# Editing a Minibinder Against a Lactococcin 972 Family Bacteriocin

The target is a lactococcin 972 family bacteriocin from an unclassified Paenibacillus.

Target sequence: MRITKKVIKALAITAILGSIASSAYAANPFGVGGGWVEGEGYFTNASPDRGITARTVKLYPDSHEGYSEYSTTDSKLKRAVAKTVWPGMKHYSRAQLEWLWVREDSGRQWDVGRTEAKTNYGSFDLISKTYWGTEE

Starting binder sequence: QNQRLSPAEREAERRNALFRKVPKADIARLMELLRQGAVAEAERYLRSARSMRNWPEPVRRHFMAELRRKVRREQ

The two are predicted to dock like this:
């Protein structure tokens, strides 16, 4: 059986339809929060009730940035960094290093306008993750 | 301050708790298979091992995605 020809055609068709339908990245444009996962990208979580009742309330920040910051003294160590800008809104940033479960966690760093969260340094092969959100 | 976890944070917390329960030997076996490129065999292992065989499919997919991501970063 020639697996390569049939698998390629089936994967292309199935991947287009199935991946879109099952992808976590298609989750929501409305969120009380969102974040970033290294290697996967940015995401947001929906809050349908807030969208319906909105005056001009913005349900997401002006910006959210997540990245890995490598140690200047040991390139095998890194930390996750989260930065969020949300003028006039009390919110948090949070950063984590994870594989299967969280290994380093900044906790939620709360402020109005701008927040920044950094983990302790951990192994470079952990996955950096970041979050932003508000109380509700 | 009593703060509500975001949907993403709550989902991650739930998965972290579940994945912590997987025996190290099962994780080691799966990682060995994935490093060898034996994805189908790793998926069969996931579906048969006592620690994981009763997982819902989305949980199983996420666990596998985490393991495969780690292998990609090693290579």
């Amino acid at each position: 059986m020639r697996i390569t020809k049939k698998v390629i055609k089936a994967l292309a068709i199935t991947a287009i339809l199935g991946s879109i339908a099952s992808s976590a990245y298609a989750a929501n444009p409305f969120g009380v929060g969102g974040g970033w996962v290294e290697g996967e990208g940015y995401f947001t979580n929906a809050s349908p009730d807030r969208g319906i009742t909105a005056r001009t309330v913005k349900l997401y920040p002006d910006s959210h940035e997540g990245y890995s910051e490598y140690s200047t003294t040991d390139s095998k160590l890194k930390r996750a960094v989260a930065k969020t800008v949300w003028p006039g809104m009390k919110h948090y940033s949070r950063a984590q290093l994870e594989w299967l479960w969280v290994r380093e966690d900044s906790g939620r760093q709360w402020d109005v306008g701008r927040t920044e969260a950094k983990t302790n340094y951990g192994s470079f092969d952990l996955i950096s993750k970041t979050y932003w959100g508000t109380e509700e | 301050q009593n703060q509500r976890l975001s949907p993403a944070e709550r989902e991650a917390e739930r998965r972290n708790a579940l994945f912590r329960k997987v025996p190290k030997a099962d994780i080691a076996r799966l990682m060995e298979l994935l490093r060898q490129g034996a994805v189908a065999e790793a998926e069969r292992y996931l579906r048969s091992a006592r620690s994981m065989r009763n997982w819902p499919e989305p949980v199983r997919r996420h666990f596998m995605a985490e393991l495969r991501r780690k292998v990609r970063r090693e290579q």

None of these binders has been made or assayed, so every structure and binding effect here is a prediction.

## 1. Positions 16, 19 and 70

The starting binder is the first template, meaning the best design so far. Its N16 lies against target W101 and its F19 against target L100, while its K70 touches target W99 and forms a salt bridge with target D125. What happens with N to T at position 16, F to V at position 19 and K to R at position 70?

Predicted affinity increases, and this variant becomes the template. In a shifted pose, binder T16 and V19 both touch target W101, and T16 hydrogen-bonds to the backbone of target V102. Binder R70 stays against target W99 and trades the salt bridge for a hydrogen bond to the D125 backbone. Elsewhere, binder R15 pairs with target E98, and binder M31 moves from target W99 to L100 and W101. The new hydrogen bonds may help, but no single edit can take the credit.

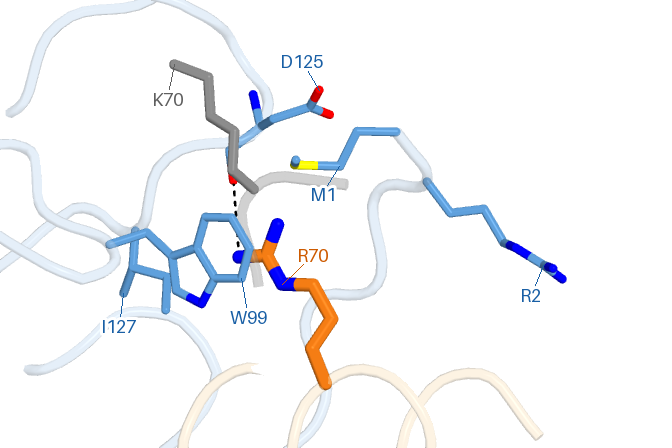
K to R at position 70 is overlaid near target W99, D125 and I127, with the old side chain gray, the new one orange and target residues blue. In every panel, a dashed line is a polar contact in that particular model; the text counts only contacts that most of the models share.

## 2. Position 3

Binder Q3, in the opening loop, only grazes target R108. Does Q to E at position 3, which adds a negative charge, make a difference?

The edit is predicted to be neutral, and the template stays. The pose shifts and E3 finds no lasting partner, so a nearby opposite charge does not guarantee a salt bridge.

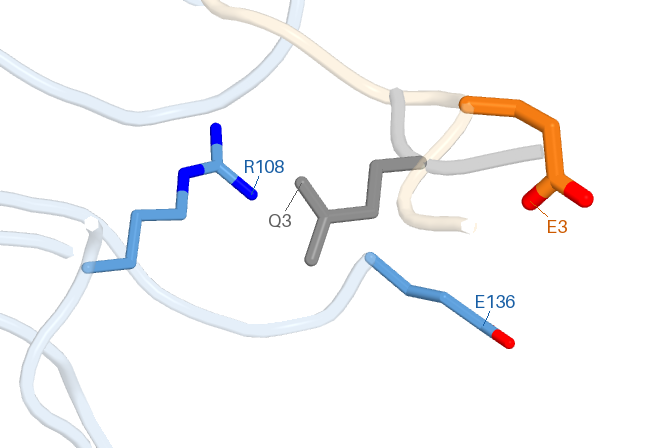
Q to E at position 3 is shown with target R108 and E136.

## 3. Position 31

Binder M31, in helix 2, rests against target L100 and W101. How does M to E at position 31 fare?

Computed binding goes down sharply. In a shifted pose, E31 still touches target W101 and even forms a salt bridge with target R103. That pairing probably cannot repay the cost of placing a charge against a hydrophobic patch.

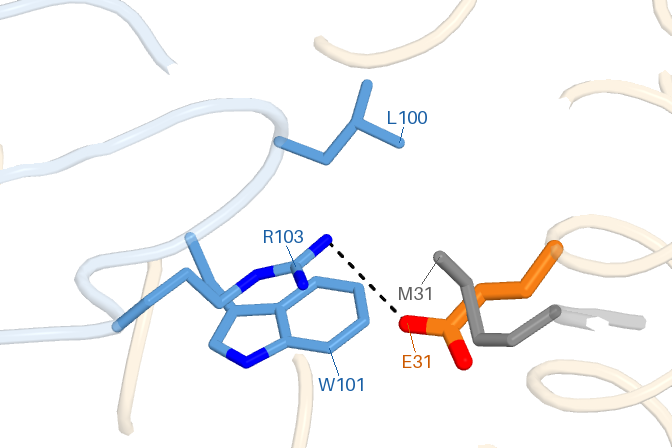
M to E at position 31 appears beside target L100, W101 and R103.

## 4. Position 11

Binder E11, in helix 1, makes only glancing contact with target L11. What follows from E to A at position 11?

Predicted affinity rises, and A11 joins the template. The pose shifts, but alanine has no persistent target contact, so its contacts do not explain the gain. Its strong preference for helices is one possible reason.

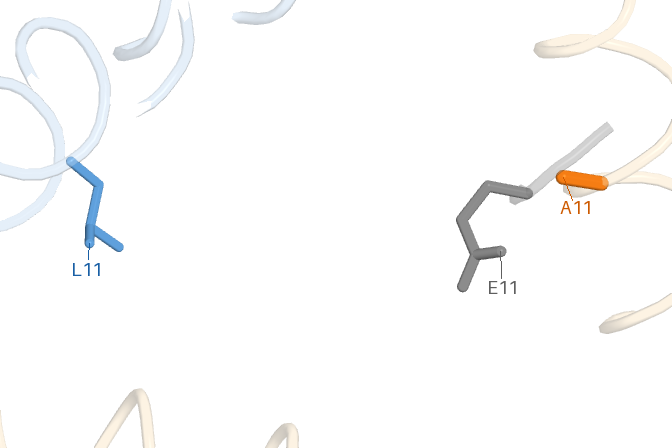
E to A at position 11 is drawn with target L11.

## 5. Positions 4, 6 and 15

In the binder's opening loop, R4 makes a backbone hydrogen bond to target R108, and S6 brushes target N45, Y92 and R108. Binder R15, in helix 1, pairs with target E98 but sits near the like charge of target K129. What comes of R to H at position 4, S to T at position 6 and R to Y at position 15?

The combination is predicted to be strongly deleterious, and the binder sits differently. H4 has no regular partner, T6 skims target R108 and E136, and Y15 just reaches target L100. Losing both arginines' interactions is a plausible cause.

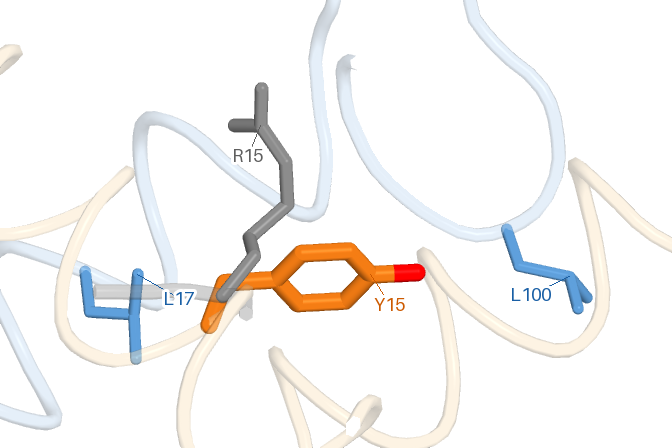
R to Y at position 15 is overlaid near target L17 and L100.

## 6. Positions 9, 19 and 63

Binder E9, in helix 1, forms salt bridges with target R94 and R108, hydrogen-bonds to target Y92, and lies against that ring and target Y131. Binder V19 touches target W101, and binder F63, in helix 5, meets target L100 and W101. How does the design respond to E to Q at position 9, V to Y at position 19 and F to L at position 63?

Predicted affinity falls steeply, and the binder cannot be placed reliably. Removing a charge while reshaping two hydrophobic contacts may disturb both regions, though the effects cannot be separated.

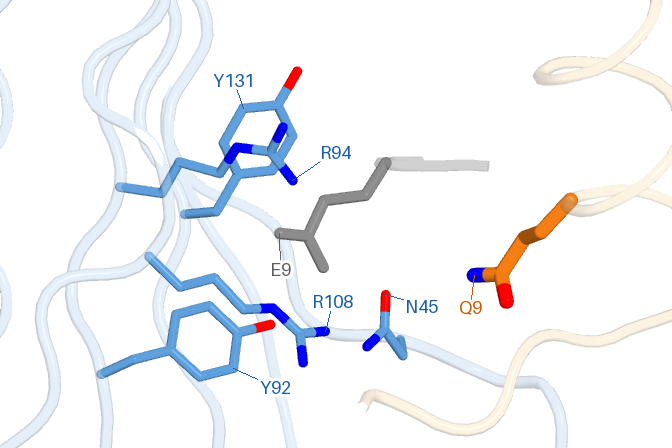
E to Q at position 9 is overlaid among target Y92, R94, R108 and Y131.

## 7. Positions 27, 31 and 63

Binder I27, in helix 2, lightly touches target W101, while binder M31 and F63 both sit against target L100 and W101. What do I to F at position 27, M to R at position 31 and F to Y at position 63 do together?

They are predicted to be very harmful, leaving no trustworthy pose. Extra bulk and polarity may suit this hydrophobic patch poorly, but no one edit can be blamed.

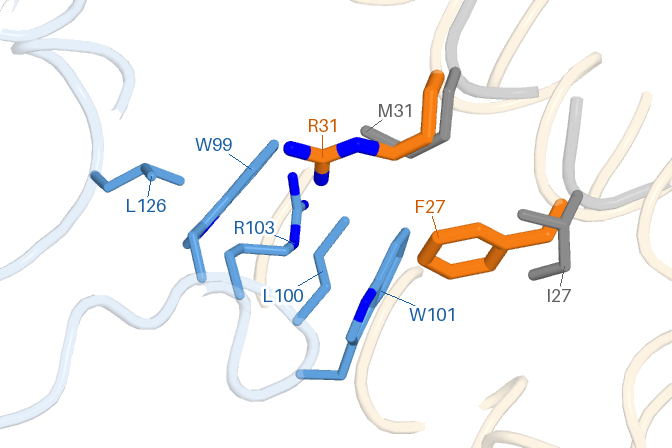
M to R at position 31 and I to F at position 27 are overlaid near target W99, L100, W101 and R103.

## 8. Position 6

Binder S6 has only faint contacts with target N45, Y92 and R108. What does S to T at position 6 do alone?

Computed binding goes up, and T6 enters the template. The pose shifts, with T6 lightly touching target F30 through G33, Y92, R108 and W132, while the backbone of binder L5 gains a hydrogen bond to that of target G31. Branched threonine may steady the loop in a shape that allows this bond. The loss in variant 5 therefore probably involves its other edits.

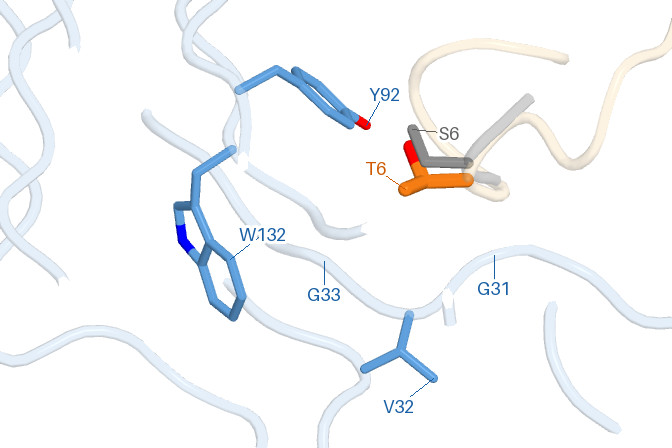
S to T at position 6 is overlaid near target G31, V32, G33, Y92 and W132.

## 9. Position 63

The ring of binder F63 lies against target L100 and W101. What is the effect of F to M at position 63, which keeps the side chain hydrophobic?

Predicted affinity decreases greatly. M63 keeps target L100 but loses W101, and binder L67 comes away from target W99. A flexible chain seemingly cannot fill this space as a flat ring does.

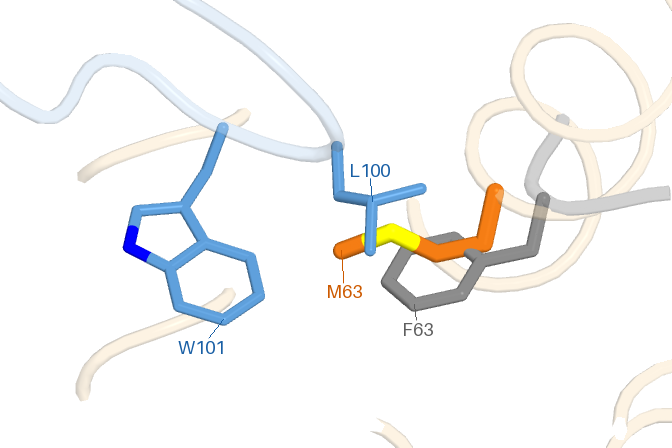
F to M at position 63 is shown with target L100 and W101.

## 10. Position 11

Binder A11 has no lasting contact with the target. With T6 now in place, does A to E at position 11 matter?

The reversal is predicted to be harmful, in agreement with variant 4. E11 has no stable partner either, so the preference for alanine is probably indirect, perhaps acting through helix stability or overall charge.

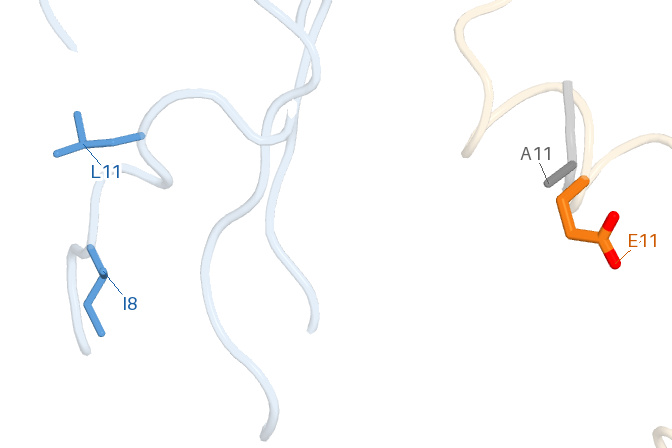
A to E at position 11 appears with target I8 and L11.

## 11. Position 16

Binder T16, in helix 1, hydrogen-bonds to the backbone of target V102. How does T to W at position 16 play out?

Computed binding goes down a long way. W16 lies against target W101 and V102, but the hydrogen bond is gone and the binder adopts another pose. The large ring probably does not fit the earlier arrangement.

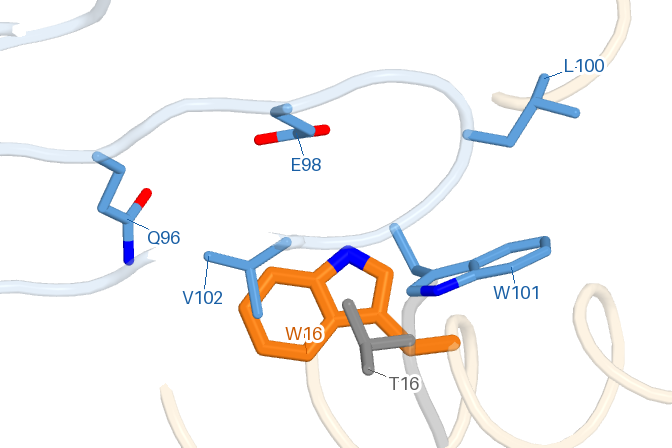
T to W at position 16 is drawn with target Q96, E98, L100, W101 and V102.

## 12. Position 66

Binder E66, in helix 5, leans on target L100. What results from E to Q at position 66, which keeps the shape and removes the charge?

Predicted affinity falls. Q66 still meets target L100, but the pose shifts: binder L5 loses its bond to target G31, and binder P7 and R10 leave target F30. The cost may thus arise far from the edit, though the local contacts do not show why.

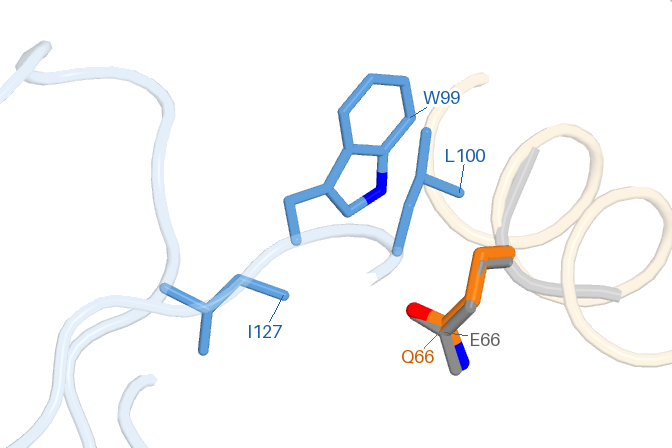
E to Q at position 66 is overlaid near target W99, L100 and I127.

## 13. Positions 5, 11 and 61

Binder L5 shares a backbone hydrogen bond with target G31, while binder A11 and R61, the latter in helix 5, have no regular target partners. What happens with L to A at position 5, A to G at position 11 and R to L at position 61?

This variant is predicted to be deleterious. The pose shifts, A5 merely grazes target R108, and the contacts with target G31 and F30 are lost, although binder E13 gains a salt bridge with target R94. A looser loop or a helix weakened by glycine could be responsible.

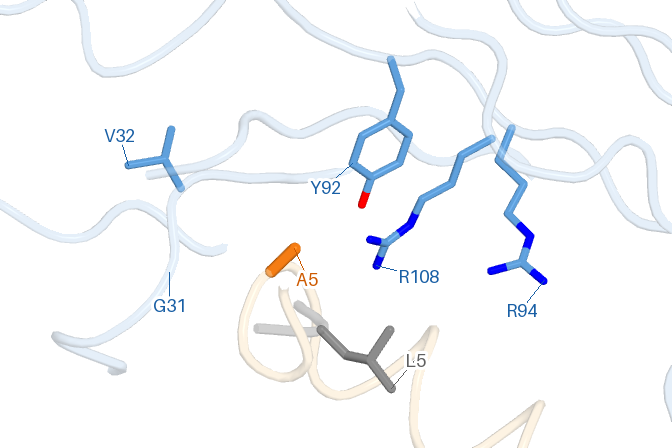
L to A at position 5 is shown with target G31, V32, Y92, R94 and R108.

## 14. Positions 14, 55 and 66

Binder R14, in helix 1, and W55, in a loop, make no sustained target contact, while binder E66 touches target L100. Where do R to E at position 14, W to F at position 55 and E to Q at position 66 lead?

Predicted affinity decreases. Q66 touches target W99 and L100, but the pose shifts and binder L5 again loses its bond to target G31. The resemblance to variant 12 suggests that Q66 contributes.

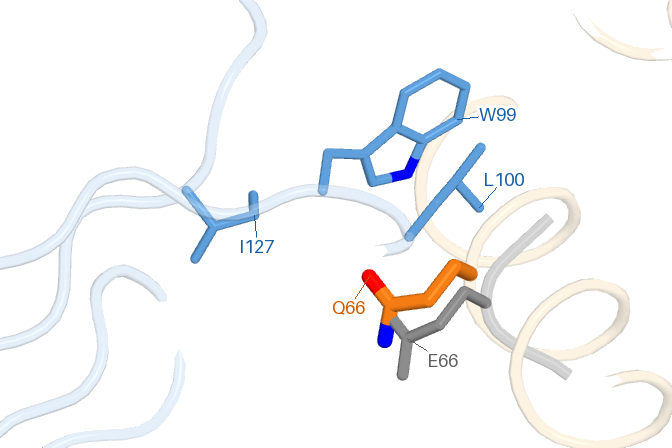
E to Q at position 66 appears beside target W99, L100 and I127.

## 15. Position 63

Binder F63 spans target L100 and W101. How does F to H at position 63, which swaps one aromatic ring for another, compare?

It is predicted to be highly deleterious, and no dependable pose emerges. Histidine is smaller and more polar. Taken with methionine's result, this suggests that the site needs both a ring's shape and hydrophobic character.

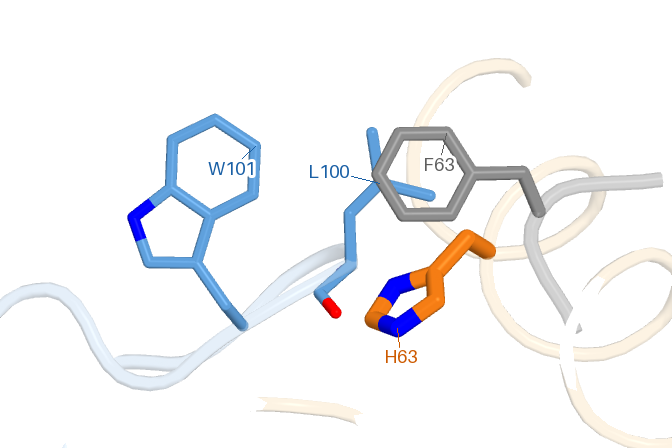
F to H at position 63 is overlaid beside target L100 and W101.

## 16. Position 16

Binder T16 bonds to the backbone of target V102. What does T to N at position 16, a return to the starting residue, bring?

Predicted affinity falls sharply, and the binder's placement becomes uncertain. Asparagine can also form hydrogen bonds, but its geometry may not suit this one. Since the starting binder does dock with N16, reliance on threonine seems to depend on the other accumulated edits.

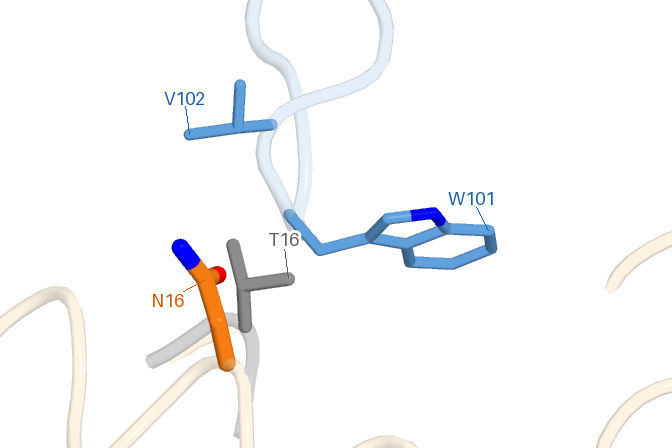
T to N at position 16 is overlaid near target W101 and V102.

## 17. Positions 7, 9 and 18

In the binder's helix 1, P7 rests on target F30, E9 engages target Y92, R94, R108 and Y131, and L18 has no consistent partner. What follows from P to T at position 7, E to I at position 9 and L to E at position 18?

Computed binding goes down drastically, with no credible pose to inspect. Isoleucine cannot replace glutamate's polar bonds, making it a likely cause, though the other edits may contribute.

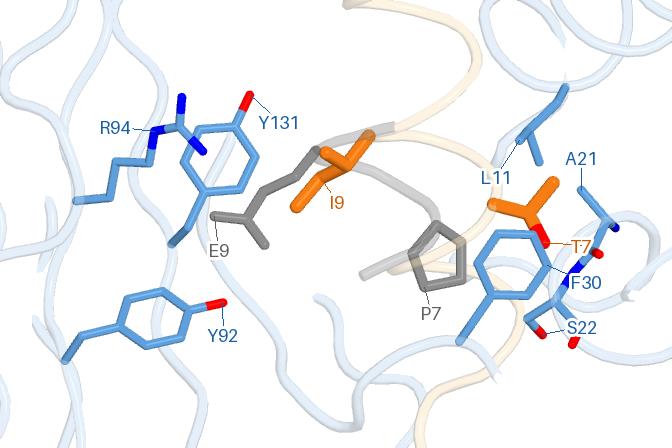
E to I at position 9 and P to T at position 7 are overlaid near target F30, Y92, R94 and Y131.

## 18. Position 9

Binder E9 bridges target R94 and R108 beside target Y92 and Y131. What does E to A at position 9 do by itself?

Predicted affinity decreases steeply, and the pose is unresolved. This edit isolates the glutamate side chain, whose salt bridges, hydrogen bond and packing appear to anchor the binder.

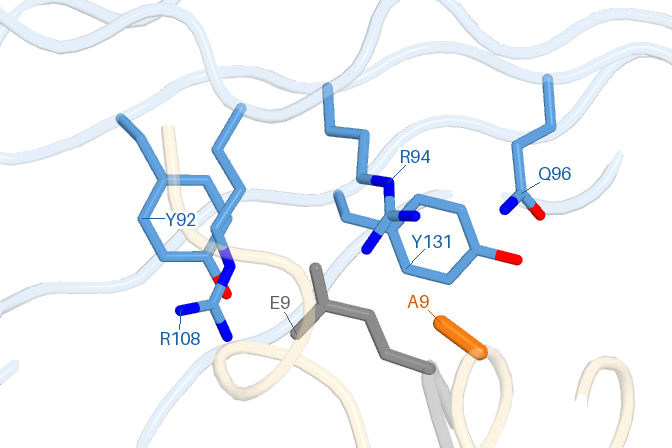
E to A at position 9 is overlaid among target Y92, R94, Q96, R108 and Y131.

## 19. Position 9

Binder E9 offers both a negative charge to target R94 and R108 and a carbon chain to target Y92 and Y131. How does E to K at position 9 fare, with a long chain and the opposite charge?

The edit is predicted to be severely harmful, and no reliable pose is found. Lysine probably repels the arginines. Every variant that replaces E9 shows a large predicted loss, consistent with a need for negative charge here.

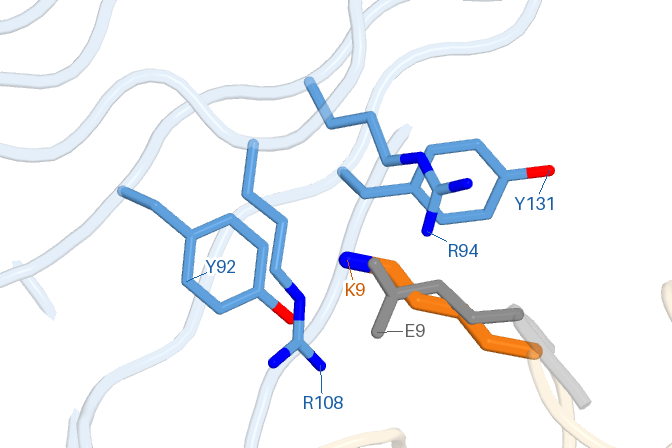
E to K at position 9 is overlaid among target Y92, R94, R108 and Y131.

## What the predictions favor

The best design is variant 8, which carries T6, A11, T16, V19 and R70. Its predicted affinity is far above that of the starting binder, and its interface is modelled with confidence.

Final binder sequence: QNQRLTPAERAAERRTALVRKVPKADIARLMELLRQGAVAEAERYLRSARSMRNWPEPVRRHFMAELRRRVRREQ

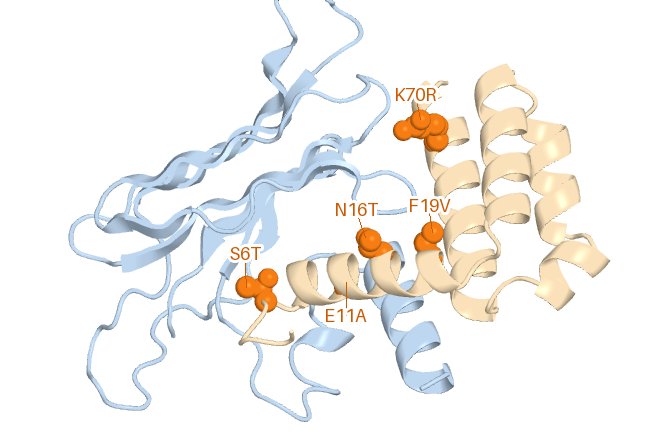
The final complex shows the target in pale blue and the binder in pale orange, with side chains that differ from the start as orange spheres.

The predictions favor a binder that holds two chemically different regions. At target Y92, R94, R108 and Y131, they call for glutamate at binder position 9. At the target's W99, L100 and W101 loop, they favor hydrophobic side chains, especially phenylalanine at binder position 63 and methionine at 31, with compact threonine at 16 bonding to the adjacent target V102 backbone.

Threonine at binder position 6 appears to support the backbone pairing with target G31, while alanine at 11 and glutamate at 66 are preferred for less direct reasons. Binder R4, R15, V19 and R70 all make modelled contacts worth keeping, although no variant isolates them.

The predictions argue against removing or reversing the charge at binder position 9, putting a charge at 31, using a flexible or polar side chain at 63, or placing tryptophan or asparagine at 16. They favor preserving the existing fit over gaining a salt bridge at its expense.